Q: A binder has to cover hydrophobic side chains while finding partners for the polar groups it pulls out of water. How does a nanobody manage that on the DUF1642 domain-containing protein from Listeria?

The target sequence: MIKSGEYTCINGKEYKVILKDKNGKSYIISDKKESDFQKYADGIYEKEIDLEQLENLYYIIPKAVYEGNNFMIRPNMKNEGICLGTNDSELAKELKFERTDKYLYEKWVPESEIEIMEERKNIPLN

The starting nanobody: QWQLVESGGGLVQAGGSLRLSCTASGFISIHGAKGWYRQTAGNEREWVAAINYDGDTNYADSVKGRFTISRDNAKNTVYLQMNSLKPEDTAVYYCAAAEAWEIDNPAFFLYWGQGTPVTVSS

Predicted structure:
């Protein structure tokens, strides 16, 4: 599973954070049933949290290494392969990406042809 | 499991002003960059402006000095103040959200609203 967005680490376990829903509430997300988590959907469990009680908060940006270059991983609605994205027109032409918007080039590649890397940035609390 | 909802579009005379709003909810990151794109009929979408969580901004040359992007992080809302409007600003304006803080790379903008039309008459 490719991690993206806000995360927190509690007792050595990393949780995805959903900040300030339409009712102003924030949650942590688990793929397994745990104490004080409620089922949201199949394989998705949530627990309401108070942001002031978190010890850490950080942002994860997934990147793909493909053919020796770093690319963005775009949302994939097809359930097949990985959608790579770049704004670099010369590299996109060299690697046969398709132009899909002004300044956006995309290519669908098998997951076996990439390596996933994570770029992480701390989000200050208070 | 997410929404981007634009509002504030409409008809305005050249030289006039409009303010667009976009509220993000669901799995849309609060800390990710937000931006505005626009599209005229028969053309590709064009980046207009972007803002990161810290308030740094970037603008397309065609709107610099006339448009101002801002955000209210508490409401997960982004705004576009459009002043000195010209007929060539006529377009559907789309709110966009990134899962990154970079504001100069369109490939980071992964989520898009339905758009709000803006018409600038002479």

A: We can compare each variant with the best design so far, called the reference. All structures and binding effects here are computed, and none is measured. Numbering runs sequentially along each chain, without an antibody scheme.

Q: Is the variant with H31→I, E99→I and W101→Y a stronger binder than the start?

A: No, it is predicted to be far weaker. In the reference, H31 in CDR1 hydrogen-bonds to target E6. In CDR3, E99 bonds to target S4, and W101 lies against target Y59, I61 and K121. The variant cannot be placed reliably, and no single substitution can be blamed.

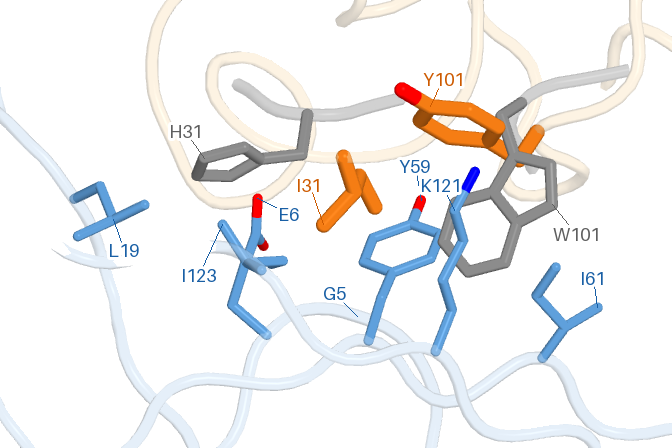
H31→I and W101→Y on the earlier pose near target E6, Y59 and K121, with old side chains gray, new ones orange and target residues blue. The close-ups each come from a single predicted structure, whose polar contacts are dashed; only those that persist from model to model count as bonds in the text.

Q: Say we put in F27→Y, P106→L and F109→R. Gain, loss, or no real change?

A: A predicted loss. Binder F27 rests on target I18, binder P106 on target Y103, and the backbone of binder F109 bonds to target R74. Added polarity or a loop freed of its proline might disturb these contacts, but the variant's position is uncertain.

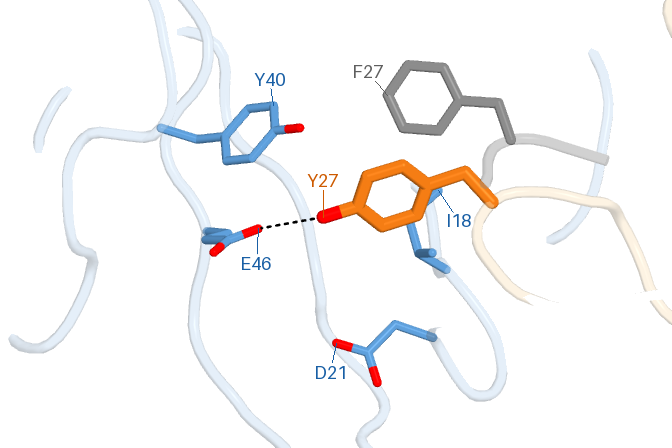
F27→Y near target I18, D21 and Y40.

Q: Do S29→N, H31→R and F109→S damage the interface?

A: Yes, predicted binding suffers badly. Binder S29 and H31 both engage target E6 and Y59, while F109 bonds through its backbone to target R74. Arginine might seem a natural partner for glutamate, but no dependable arrangement emerges to support that pairing.

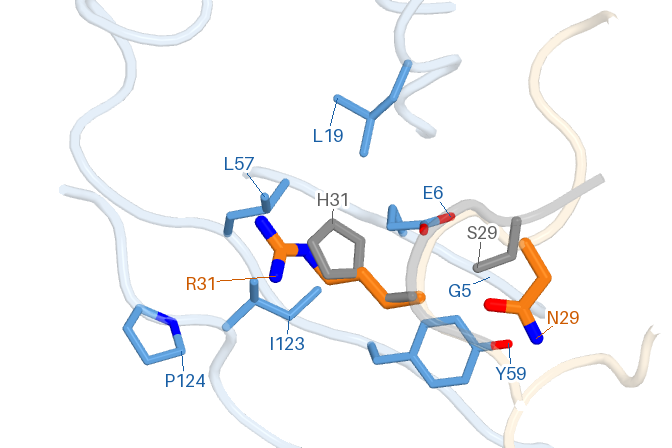
H31→R and S29→N on the earlier pose, near target E6, Y59 and I123.

Q: Does A100→P leave the target bound more firmly?

A: No, less firmly in the prediction. The backbone of binder A100 hydrogen-bonds to target Y59. Proline lacks an amide hydrogen and restricts backbone shape, so it may distort CDR3, though its own contacts are unresolved.

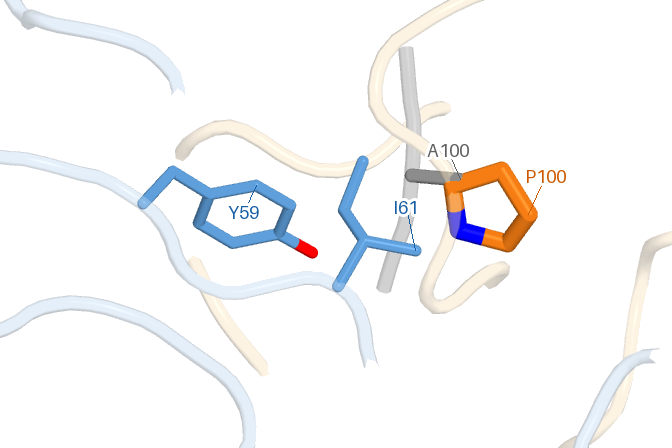
A100→P beside target Y59 and I61.

Q: With S29→N alone, would the nanobody lose grip?

A: Yes, its grip is expected to loosen. The small serine hydrogen-bonds to target E6 and Y59. The variant has no trustworthy placement, but asparagine may be too bulky for this spot.

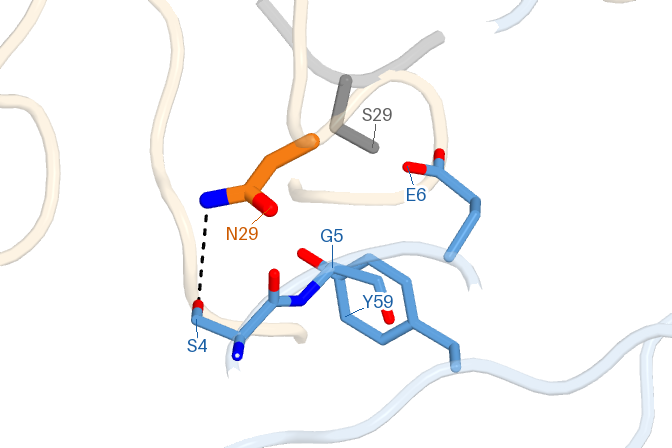
S29→N near target G5, E6 and Y59.

Q: True or false: W101→D strengthens binding.

A: False; predicted binding weakens. Tryptophan spreads across target Y59, I61 and K121. Aspartate could in principle pair with the lysine, but it gives up that broad nonpolar surface, which may be why no clear bound arrangement appears.

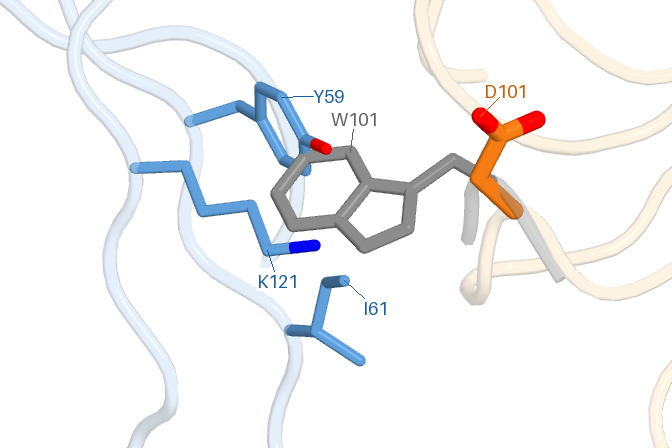
W101→D beside target Y59, I61 and K121.

Q: Is the variant with H31→I and P106→L stronger than the reference?

A: No, it is modelled as far weaker, with no reliable placement. Isoleucine cannot reproduce histidine's side-chain bond to target E6, and leucine replaces the proline lying on target Y103. Either could contribute.

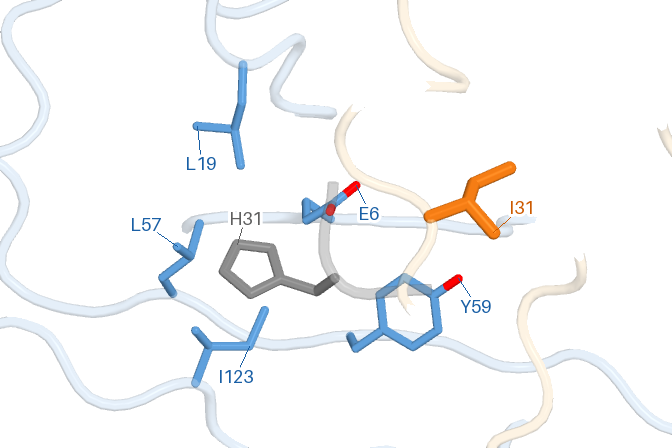
H31→I on the earlier pose, near target E6, Y59 and I123.

Q: Suppose we introduce N105→Q. Gain, loss, or no real change?

A: A predicted gain, and this variant becomes the reference. N105 in CDR3 leans on target N87, whereas the longer glutamine has no steady partner. Binder F108, however, gains contact with target G85 and L104, so the benefit may come indirectly from how the loop settles.

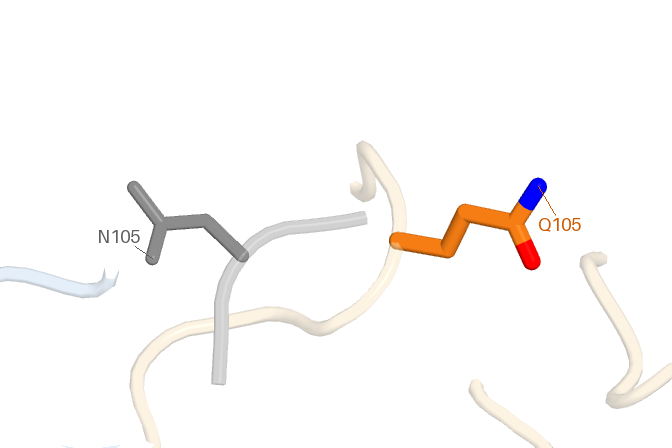
N105→Q, with the old binder laid onto the new pose.

Q: Would adding H31→G, W101→Y and L110→G harm the interface?

A: Yes, computed binding suffers greatly. All three side chains shrink: H31 where it meets target E6, Y59 and I123, W101 at target Y59 and K121, and L110 at target R74 and P75. Lost packing is a plausible cause, though the new contacts are unknown.

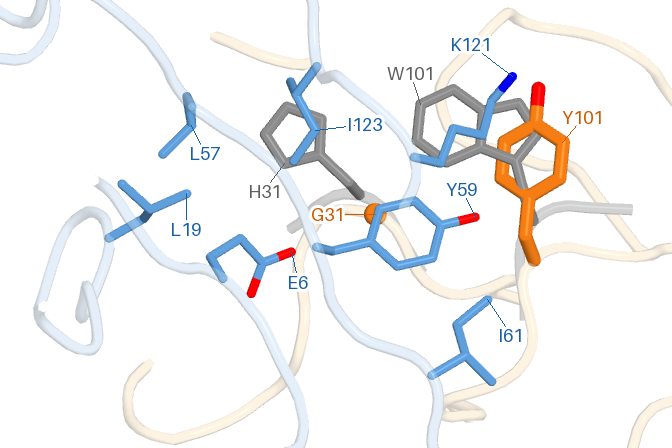
H31→G and W101→Y near target E6, Y59, K121 and I123.

Q: Does E99→D hold the target more firmly than the reference does?

A: No, it is predicted to hold less firmly. The shorter aspartate keeps the hydrogen bond to target S4 and adds a backbone bond to target Y59, which also gains a bond from binder S29. These contacts do not explain the decline.

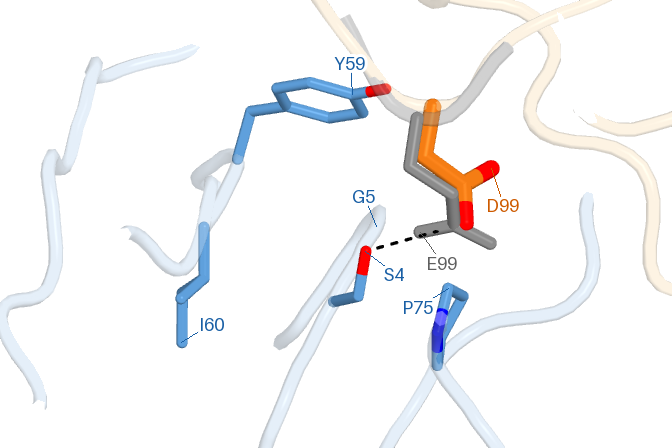
E99→D near target S4, G5 and Y59.

Q: If H31→G and W101→Y were made together, would the grip slip?

A: Yes, the modelled grip loosens sharply, even with binder L110 intact. Glycine removes the ring that meets target E6 and Y59, and tyrosine offers target Y59 and K121 less surface than tryptophan. Where this variant sits is unclear.

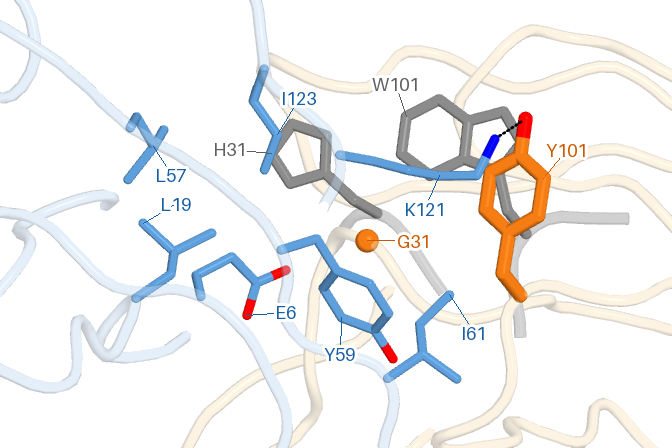
W101→Y and H31→G near target E6, Y59, I61 and K121.

Q: True or false: H31→M strengthens binding.

A: False; this substitution alone makes predicted binding far weaker and leaves the placement uncertain. Histidine both hydrogen-bonds to target E6 and sets a flat ring against target Y59 and I123. Methionine offers only flexible, nonpolar bulk, suggesting that the site needs histidine's mix of polarity and shape.

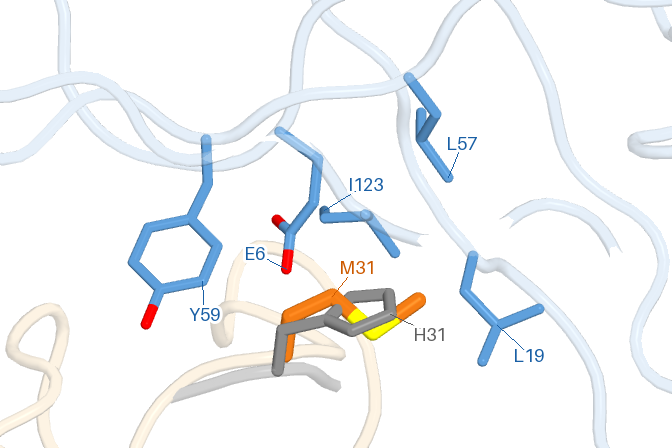
H31→M near target E6, Y59 and I123.

Q: Is the variant with E99→D, A100→G and F108→A a stronger binder?

A: Yes, it is predicted to be far stronger and becomes the reference. D99 keeps the bond to target S4 and now nestles against S4 and G5. G100, like the alanine, only grazes the target. A108 retains target M72 but gives up G85 and L104.

The nanobody also shifts. Its F27 gains target I29 and Y40, and its I30 gains target I18, while some contacts go, including binder Y37 on target Y103. Since E99→D alone was unfavorable, a trimmer CDR3 may allow the new fit, but the credit belongs to the combination.

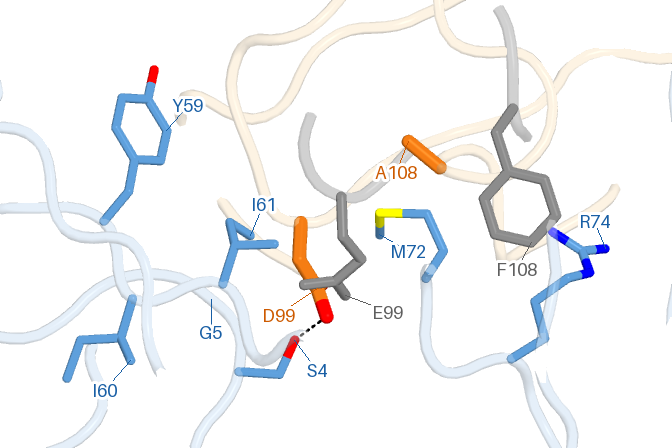
E99→D and F108→A near target S4, G5, M72 and R74.

Q: Say we add I28→L, I30→V and D99→E. Gain, loss, or no real change?

A: A large predicted loss. Binder I28 packs against target L19 and shares a backbone hydrogen bond with it, while L28 does neither. V30 keeps its backbone bond to target E6 but loses target I18, L19 and L51. E99 still bonds to target S4, without the close packing. A loosened CDR1 may be part of the cause.

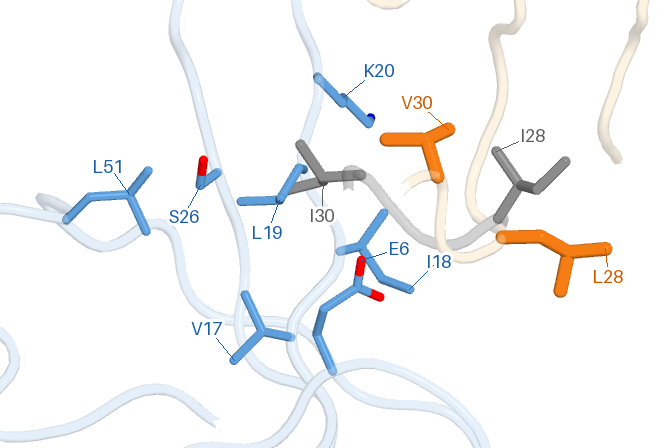
I30→V and I28→L near target E6, I18, L19 and L51.

Q: Can you tell me whether H31→R, Y53→F and D99→S damage the interface?

A: Yes, binding is expected to suffer severely. R31 preserves histidine's packing and backbone bonds but loses the side-chain bond to target E6, so positive charge seems no substitute. S99 keeps target S4 but loses G5. Position 53 in CDR2 only brushes target Y59 with either ring.

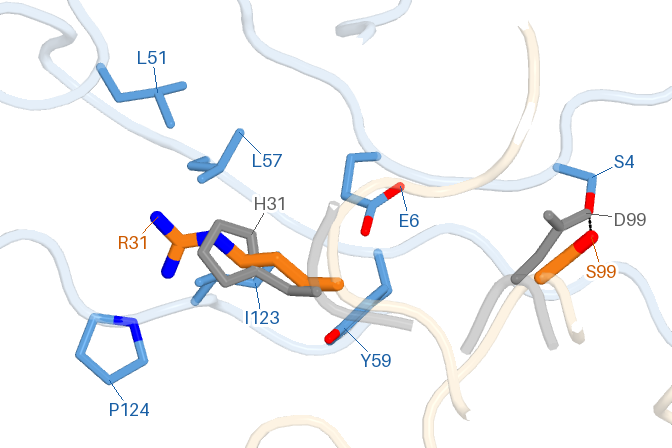
H31→R and D99→S near target S4, E6, Y59 and I123.

Q: Do D99→E, G100→A and W101→Y leave the target bound more firmly?

A: No, far less firmly by prediction. W101 covers target Y59, I61, E119 and K121, whereas tyrosine hardly reaches the first two. Binder position 100 stays marginal, and E99 adds hydrogen bonds to target G5 and Y59. Binder F27 and I30 also shed contacts, so lost packing may outweigh the new bonds.

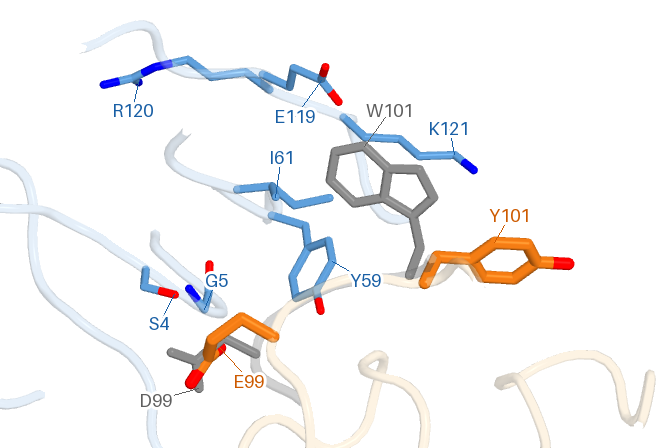
D99→E and W101→Y near target S4, Y59, I61 and K121.

Q: If I30→L and Q105→D were made, would the nanobody lose grip?

A: No, its predicted grip tightens, and both substitutions enter the reference. L30 keeps the backbone bond to target E6 and the contact with L19, but leaves I18 and L51. D105 skims target M72 and N87, much as glutamine skimmed N87. The contacts offer no clear reason for the gain, and neither substitution is isolated.

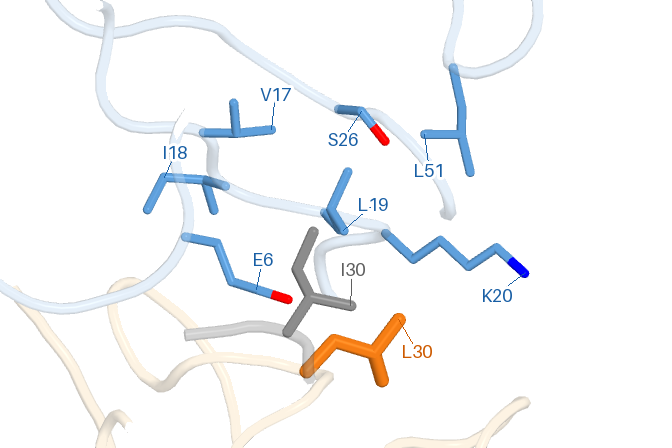
I30→L near target E6, I18, L19 and L51.

Q: True or false: S29→T strengthens binding.

A: False; computed binding gets weaker. Serine here rests on target E6, and threonine also touches G5. Binder D104 gains a backbone bond to target N87, but binder F27 loses target I29. The extra methyl may nudge CDR1 aside, consistent with the result for the larger asparagine.

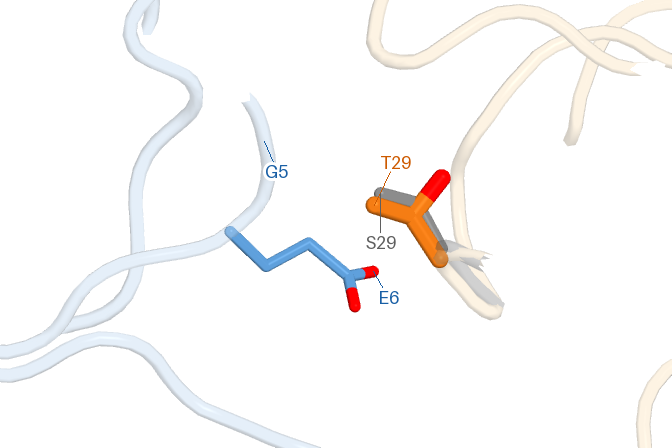
S29→T beside target G5 and E6.

Q: Which design comes out best overall?

A: The one carrying I30→L, E99→D, A100→G, N105→D (by way of glutamine) and F108→A. It is predicted to bind far better than the start, with a confidently modelled interface.

Its sequence: QWQLVESGGGLVQAGGSLRLSCTASGFISLHGAKGWYRQTAGNEREWVAAINYDGDTNYADSVKGRFTISRDNAKNTVYLQMNSLKPEDTAVYYCAAADGWEIDDPAAFLYWGQGTPVTVSS

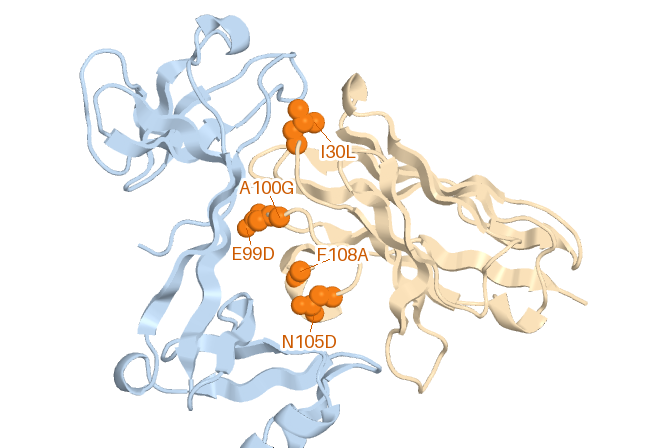
The final complex, with the target pale blue, the binder pale orange and side chains that differ from the start as orange spheres.

Q: What does this target want from a binder?

A: In CDR1, the predictions favor histidine at 31, bonding to target E6 and packing against Y59 and I123. They also favor a small serine at 29, with hydrophobic F27 and L30 covering target I18, L19, I29 and Y40.

In CDR3, they favor a broad tryptophan at 101 over target Y59, I61 and K121, and the compact D99, G100 and A108 as a set. Binder P106 and L110 add packing, while the backbones of A107 and F109 bond to target R74. Framework E44, R45 and E46 form modelled salt bridges with target R99, D101 and K102 respectively, though no trial varies them.

The predictions argue against replacing binder H31 or W101, enlarging position 29, or putting proline at 100. They also caution against judging a substitution by added contacts alone, since some variants gain contacts and still fare worse.